The target is a bacterial acyl carrier protein.

Target sequence: MTTANVEQKVKNIIADQLGVGEDEIKITSSFIEDLGADSLDIVELVMAMEEEFEVEIPDEEAENIKTVQDAVNYITTHKK

Starting nanobody, numbered sequentially along the chain: EVQLVESGGGLVQPGGSLRLSCAASGRTDGVEMYGWFRQAPGKGRELVASIRVYTGRTYYPDSVEGRFTISRDNAKRMVYLQMNSLRAEDTAVYYCAAIELLSPYSRLTYWGQGTQVTVSS

Structure prediction before any mutation:
């Protein structure tokens, strides 16, 4: 899966989970500061990404996922 | 520390129903979300339901939406998963999880030992 495909799928998940339009989501967007997520929204986003991409995101790695870019980077480096 | 014990797994026919229970004990006052996960042989662990402690907001992935329902009994410190219209692909070990937030981006997840659900064809 290419980085662009990962990015598009991540944006789809964020839009669905947070109720925001995909056009509001930039690669640089912070989940809390820009997209209005609370801490539990981030937990749910991480869980949804683990399911979609079949990757494991341990608690200690999840704390580094603060922006859309962070999520895409983690997934692209940990996908098979 | 939080301890979680699942029960209610078993063998069920396709189309049947099963209710899983999760008893939470220990220092549960910091738990802000409970979830049910499942793991089929050779697969990764996947979320099937979550519930926020304080708002009651629930989440379900598309694979179980409309068939599974998560609920809580706060007084008994129990979390439940009602599974309806079961299918062979729902066969898995089901795990209860409790999530405690340490900071806006940091969490600690506690896991139960799991309970086997088998849907025979």
């Amino acid at each position: 899966m290419t980085t662009a495909n990962v990015e598009q799928k991540v944006k789809n998940i964020i839009a669905d989970q947070l109720g925001v339009g995909e056009d509001e989501i930039k690669i640089t967007s912070s989940f809390i500061e820009d997209l209005g997520a609370d801490s539990l929204d981030i937990v749910e986003l991480v869980m949804a990404m683990e399911e979609e991409f079949e990757v494991e995101i341990p608690d200690e790695e999840a704390e580094n996922i603060k922006t859309v870019q962070d999520a895409v980077n983690y997934i692209t480096t940990h996908k098979k | 520390e939080v301890q979680l014990v699942e029960s209610g797994g078993g063998l069920v026919q396709p189309g049947g129903s099963l209710r899983l229970s999760c008893a939470a004990s220990g220092r549960t006052d910091g738990v802000e979300m409970y979830g049910w996960f499942r793991q089929a042989p050779g697969k990764g662990r996947e979320l099937v339901a979550s519930i926020r402690v304080y708002t009651g907001r629930t989440y379900y992935p598309d694979s179980v939406e409309g068939r599974f329902t998560i609920s809580r009994d706060n007084a008994k410190r129990m979390v439940y998963l009602q599974m309806n219209s079961l299918r062979a692909e729902d066969t898995a070990v089901y795990y209860c999880a409790a999530i405690e937030l340490l900071s806006p981006y940091s969490r600690l997840t506690y896991w139960g030992q799991g309970t086997q659900v088998t849907v025979s064809s």

All structures and binding changes here are computed predictions, and none has been measured.

## Mutant 1: Pro104, Tyr105 and Leu108

In the binder's CDR3, Pro104 goes to Ile, Tyr105 to Ser and Leu108 to Ile. The proline makes a backbone hydrogen bond to target Ser39, the tyrosine lies against Ile32, Ile42 and Lys66, and the leucine grazes Asp59. Here the mutations lower predicted binding. No reliable complex emerges; losing the ring's packing or the proline's rigidity could be responsible, but the effects are entangled.

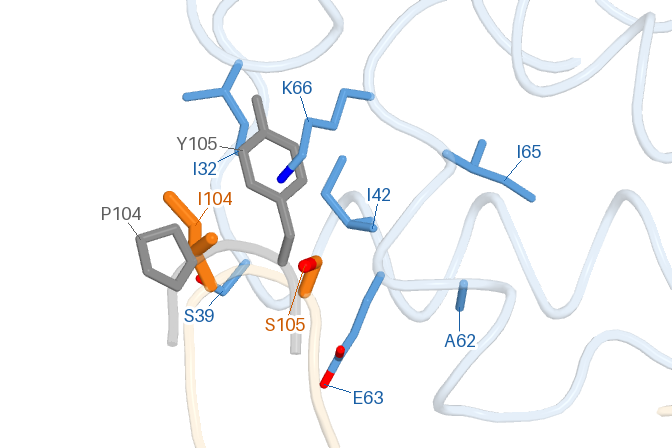
Tyr105 to Ser and Pro104 to Ile near target Ile32, Ser39, Ile42 and Lys66, with old side chains gray, new ones orange and target residues blue. Each close-up shows one of several predicted models, with close polar atoms joined by dashes; a bond that most other predictions lack is treated as absent in the text.

## Mutant 2: Leu108

Leu108, just brushing target Asp59, goes to Lys on its own. Predicted binding under this mutation is preserved, and the starting sequence remains the working design. The lysine forms no salt bridge with Asp59, probably because it is too peripheral. Binder Pro61 loses touch with target Glu51 at no evident cost.

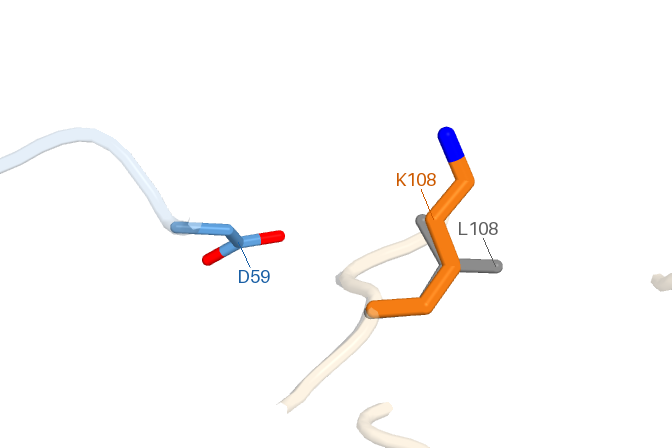
Leu108 to Lys beside target Asp59.

## Mutant 3: Ile99

Ile99 to Val shortens a CDR3 side chain resting on the target's helical Val43 and Met47. The modelled effect is probably a wash, and Ile stays. Valine keeps Val43 but loses Met47, while binder Ser50 gains a hydrogen bond to target Glu44. A smaller branched side chain seems sufficient.

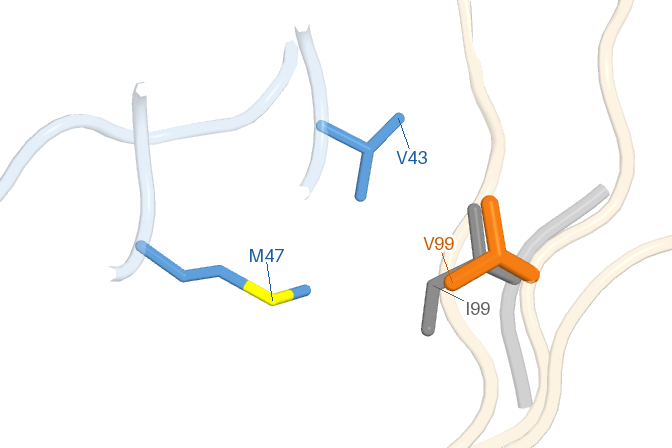
Ile99 to Val with target Val43 and Met47.

## Mutant 4: Ser50, Tyr59 and Arg107

Ser50 goes to Gly and Tyr59 to Lys in CDR2, and Arg107 to Ile in CDR3. The serine skims target Glu44, the tyrosine hydrogen bonds to Gln17, and the arginine lies along Val43 and pairs with Asp59. With these mutations, the binder is expected to bind less readily. Its placement becomes uncertain. Isoleucine cannot supply the salt bridge, though any of the three changes could be at fault.

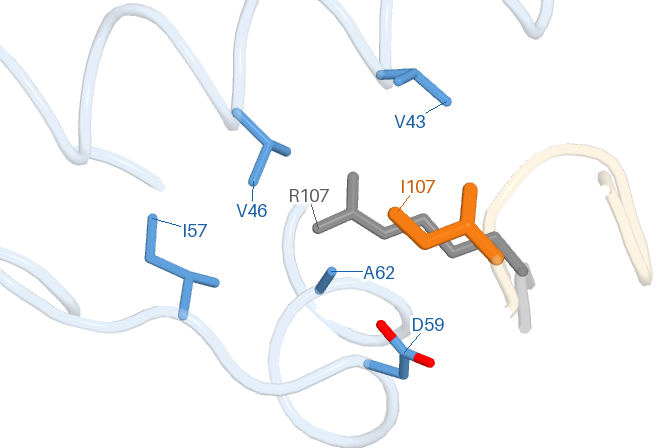
Arg107 to Ile near target Val43, Asp59 and Ala62.

## Mutant 5: Arg57

Arg57 to Lys alters a CDR2 residue that forms a salt bridge with target Asp41. Computed binding afterwards is about the same, so the working design keeps Arg. Lysine only brushes Asp41 and Glu44, which suggests that this bridge contributes little.

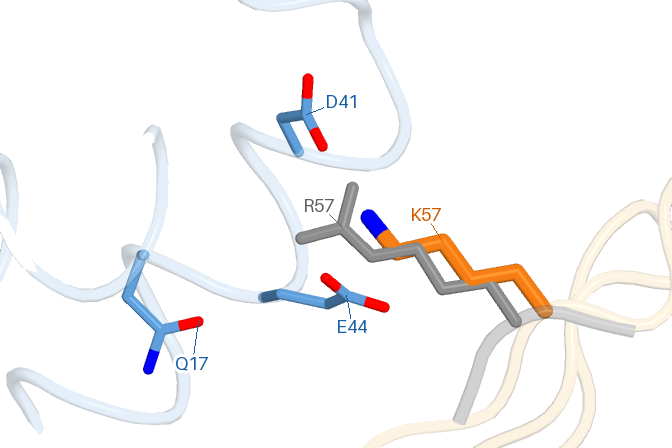
Arg57 to Lys near target Asp41 and Glu44.

## Mutant 6: Ile99, Leu101 and Ser106

Ile99 goes to Arg, Leu101 to Pro and Ser106 to Gly, all in CDR3. Ile99 covers target Val43 and Met47, Leu101 meets Ser39 and Leu40, and Ser106 hydrogen bonds to Glu63. Here the combination lowers modelled binding. No convincing pose is found. A charge against a greasy patch could do this, as could a loop reshaped by proline and glycine.

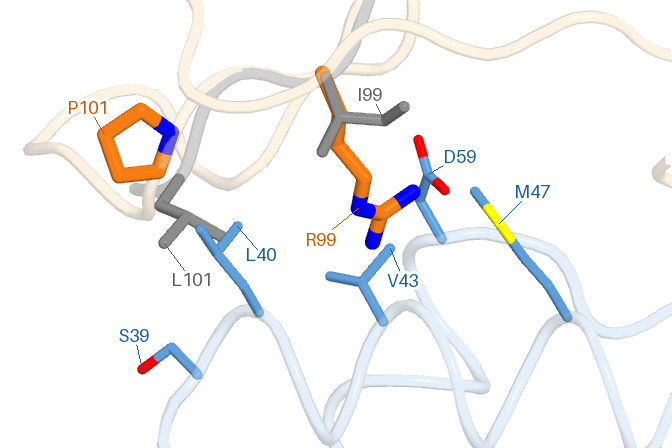
Ile99 to Arg and Leu101 to Pro, laid onto the earlier design's pose near target Ser39, Leu40, Val43 and Met47.

## Mutant 7: Leu108

Leu108, at the fringe of target Asp59, goes to Ile alone. Binding under this mutation is predicted to hold steady, and it is not adopted. The contact remains marginal. This points to the changes at 104 and 105 as the likelier trouble in mutant 1.

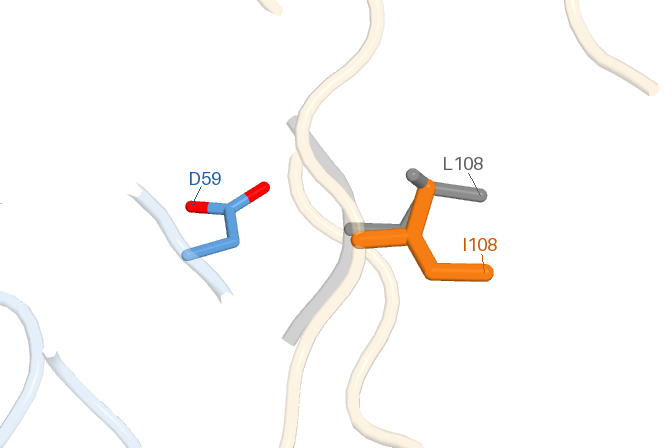
Leu108 to Ile beside target Asp59.

## Mutant 8: Arg52, Leu101 and Pro104

Arg52 goes to Tyr in CDR2, with Leu101 to Trp and Pro104 to Ser in CDR3. The arginine forms salt bridges with target Asp38, Asp41 and Glu44 and touches Leu40. Leu101 meets Ser39 and Leu40, and Pro104's backbone bonds to Ser39. The computed effect is a probable impairment. The model cannot settle on a complex; the new rings may crowd Leu40, but no mutation can be singled out.

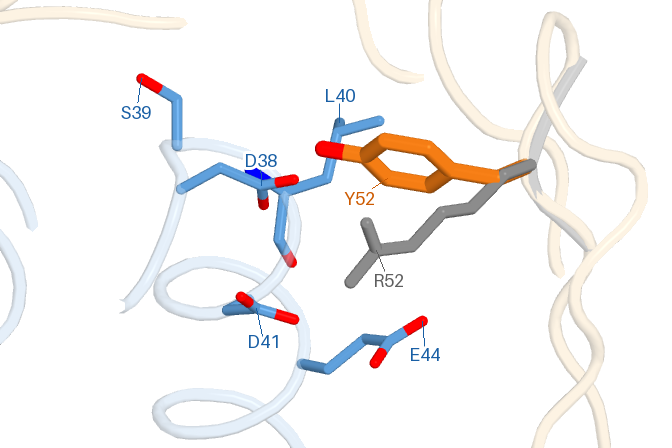
Arg52 to Tyr, laid onto the earlier design's pose near target Asp38, Leu40, Asp41 and Glu44.

## Mutant 9: Ser103

Ser103 to Phe enlarges a CDR3 residue that hardly reaches target Ser39. The binder is now predicted to bind less readily, with no dependable pose. So faint a contact does not explain the loss; perhaps the loop's conformation needs a small or polar residue here.

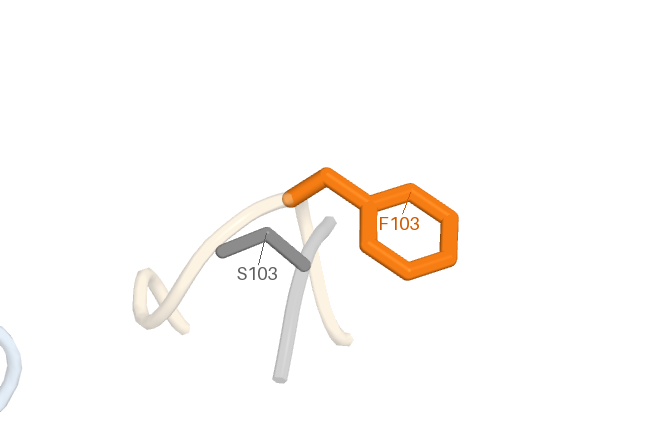
Ser103 to Phe, with no target residue close enough to be drawn.

## Mutant 10: Ser50

Ser50, the CDR2 residue skimming target Glu44, goes to Tyr. Predicted binding after this mutation is stronger, and it becomes the working design. The hydroxyl hydrogen bonds to Glu44, and the ring lies against Glu44 and Met47, apparently filling space that serine left empty.

Other contacts shift too. Binder Tyr59 and Tyr105 gain hydrogen bonds to target Glu51 and Ser30, respectively. The binder's framework Glu46 no longer sits near the like charge of Glu51, and its Arg57 lets go of Asp41.

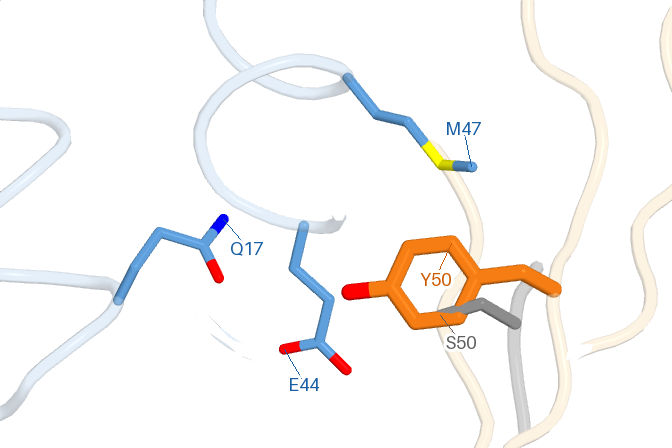
Ser50 to Tyr with target Glu44 and Met47.

## Mutant 11: Tyr105

Tyr105 to Gln replaces the CDR3 ring that contacts target Ile32, Ile42 and Lys66 and now bonds to Ser30. Here the mutation lowers predicted binding sharply, leaving no trustworthy pose. Glutamine can still hydrogen bond, so the broad aromatic surface is probably what matters, consistent with the serine in mutant 1.

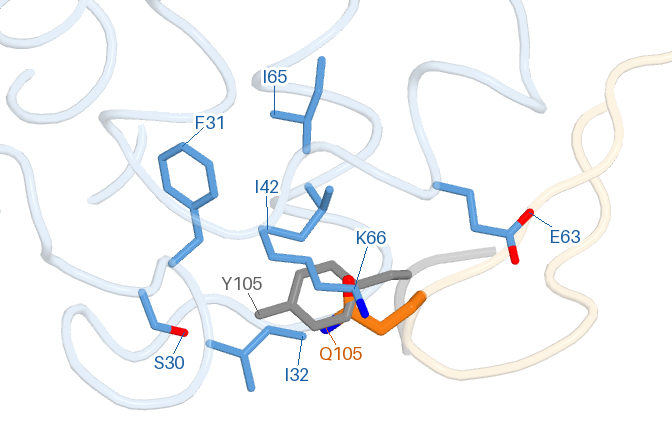
Tyr105 to Gln near target Ser30, Ile32, Ile42 and Lys66.

## Mutant 12: Arg52

Arg52 to Ile changes the CDR2 residue that touches target Leu40 and pairs with Asp38, Asp41 and Glu44. Modelled binding under this mutation is improved, and Ile52 joins Tyr50 in the working design. Only the Leu40 contact survives, and binder Met33 and Phe37 also lose contacts. Exposed salt bridges often barely repay the cost of shedding water, so a compact hydrophobe against Leu40 may be the better bargain.

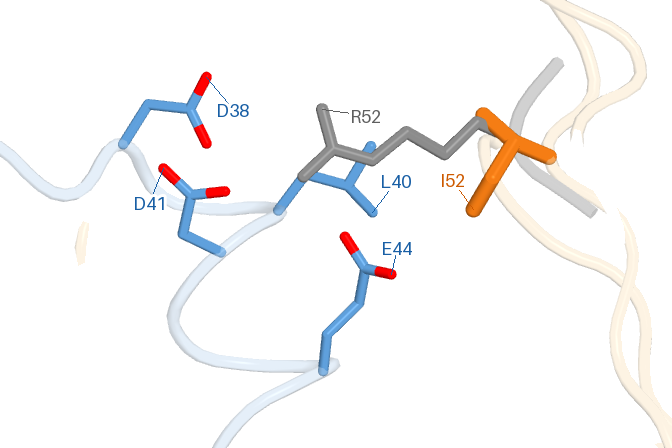
Arg52 to Ile near target Asp38, Leu40, Asp41 and Glu44.

## Mutant 13: Ile52

Ile52, resting on target Leu40, goes to Tyr. The prediction is a large impairment, and Ile stays. Yet tyrosine keeps Leu40 and adds packing and a hydrogen bond with Glu44, so the contacts do not explain the result. Possibly a long polar side chain fits badly where binder Tyr50 already engages Glu44.

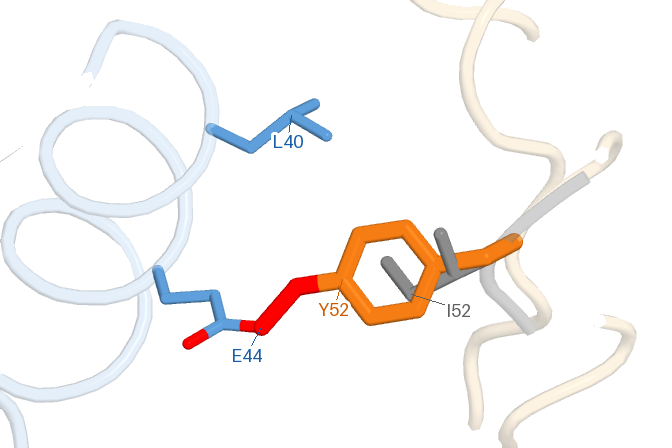
Ile52 to Tyr with target Leu40 and Glu44.

## Mutant 14: Ile99

Ile99 to Leu moves the branch point of a CDR3 side chain now touching target Val43. The binder is expected to bind less readily as a result. Leucine still meets Val43, but binder Tyr105 loses its bond to target Ser30, and binder Arg107 its contact with Val46. Since valine was tolerated earlier, branching at the beta carbon may help position the loop.

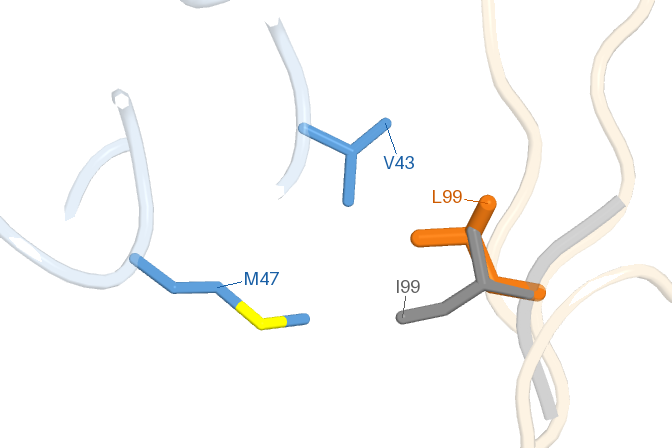
Ile99 to Leu with target Val43 and Met47.

## Mutant 15: Leu101

Leu101, against target Ser39 and Leu40, goes to Phe. Computed binding after this mutation is weaker. The ring keeps those contacts and reaches Val43, while binder Ile99 loses Val43. Despite new contacts further along CDR3, the extra bulk seems to displace a useful neighbor.

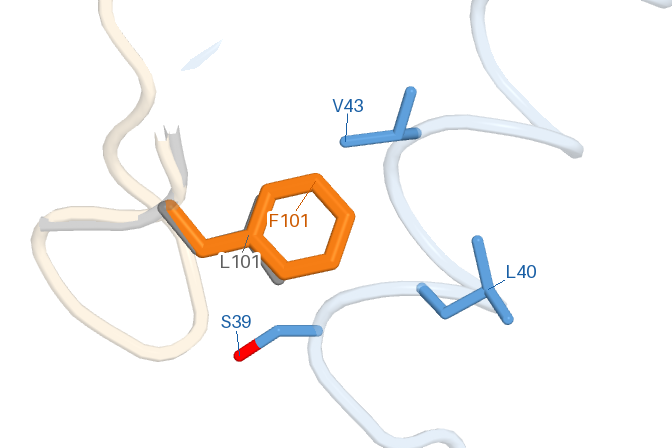
Leu101 to Phe with target Ser39, Leu40 and Val43.

## Mutant 16: Thr109

Thr109 to Glu alters a CDR3 residue that hydrogen bonds to target Asp59 through both backbone and side chain. Here the mutation greatly lowers predicted binding. No credible complex remains, most likely because a hydroxyl donor has become a carboxylate that repels Asp59.

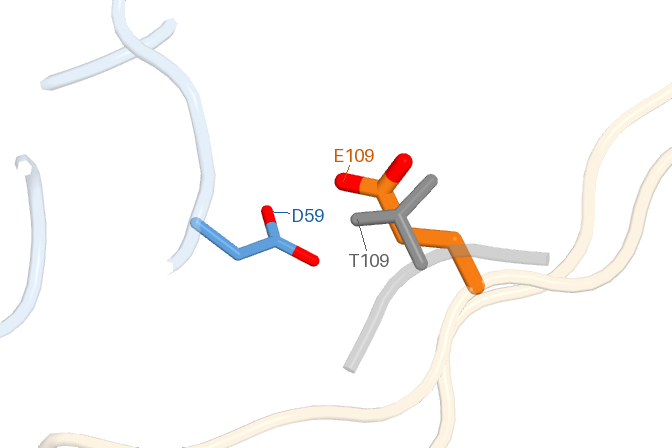
Thr109 to Glu beside target Asp59.

## Mutant 17: Tyr54, Leu101 and Leu108

Tyr54 goes to Ser in CDR2, with Leu101 to Ile and Leu108 to Lys in CDR3. Tyr54 has no stable target contact, Leu101 meets target Ser39 and Leu40, and Leu108 grazes Asp59. Predicted binding under these mutations is improved, and all three enter the working design.

Ser54 stays clear of the target, Ile101 keeps only Ser39, and Lys108 remains marginal, so the contacts offer no explanation. Lys108 alone was neutral in the starting design, which hints at the other two without isolating either.

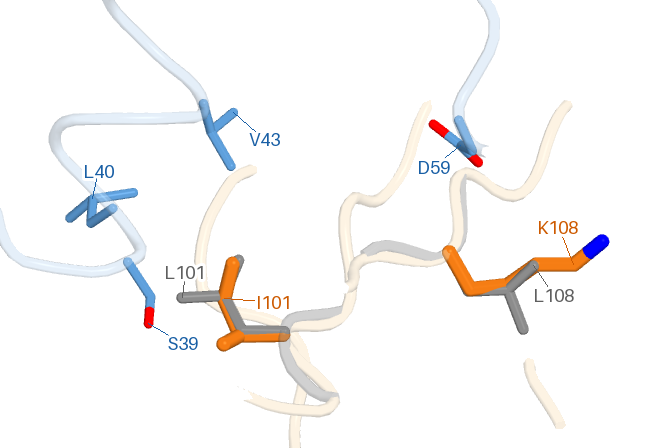
Leu101 to Ile and Leu108 to Lys near target Ser39, Leu40, Val43 and Asp59.

## Mutant 18: Ile52

Ile52, against target Leu40, goes back to Arg. The modelled effect is a large impairment, so Ile is retained. Arginine keeps Leu40 and regains salt bridges with Asp41 and Glu44, and the binder's CDR1 adds contacts. As with tyrosine, a busier interface fares worse, supporting the inference that this position suits a compact nonpolar residue.

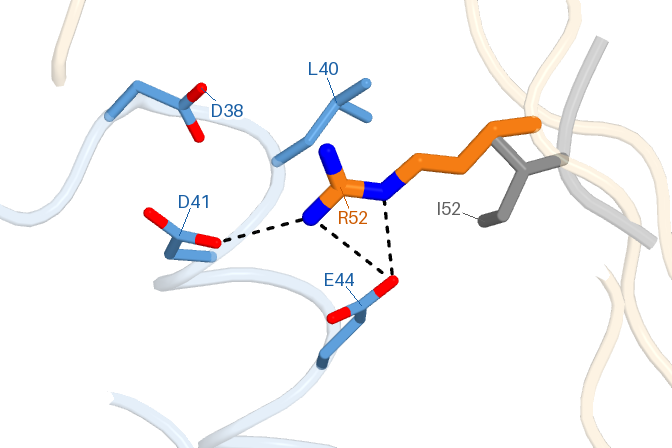
Ile52 to Arg near target Asp38, Leu40, Asp41 and Glu44.

## What the target wants

The best design is mutant 17, carrying Ser50 to Tyr, Arg52 to Ile, Tyr54 to Ser, Leu101 to Ile and Leu108 to Lys. It has a confidently modelled interface and is predicted to bind far better than the starting nanobody.

Final sequence: EVQLVESGGGLVQPGGSLRLSCAASGRTDGVEMYGWFRQAPGKGRELVAYIIVSTGRTYYPDSVEGRFTISRDNAKRMVYLQMNSLRAEDTAVYYCAAIEILSPYSRKTYWGQGTQVTVSS

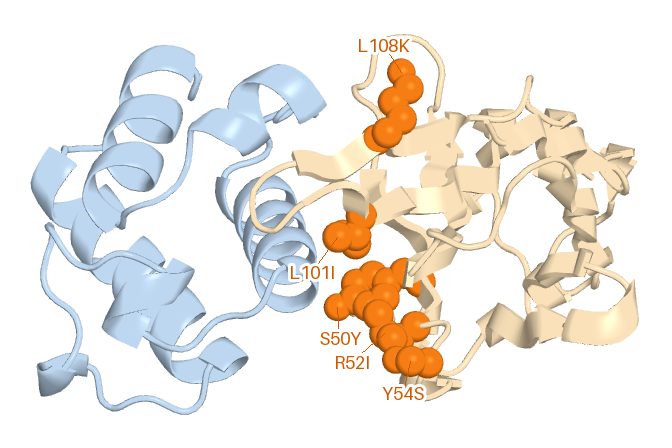
The final complex, with the target pale blue, the binder pale orange and side chains that differ from the start as orange spheres.

The predictions favor well-fitted cover of the target's helical Leu40, Val43 and Met47, with hydrogen bonds to the surrounding acids. On the binder, that means tyrosine at 50 for target Glu44 and Met47, and a compact hydrophobe at 52 for Leu40. Position 99 prefers a beta-branched residue over Val43, and 101 an aliphatic one beside Ser39. Position 105 needs its aromatic ring against Ile32 and Lys66, and threonine suits 109, opposite Asp59. Binder Met33, Phe37, Tyr59, Pro104 and Arg107 also contact the target in the final model, though none was tested alone. Position 108 tolerates Ile or Lys, and 57 tolerates Lys.

The predictions argue against Arg or Tyr at 52, Leu at 99, Phe at 101 or 103, removing the ring at 105, and an acid at 109. Acidic as this surface is, extra salt bridges do not ensure better predicted binding, and the fit of each side chain appears to count for more.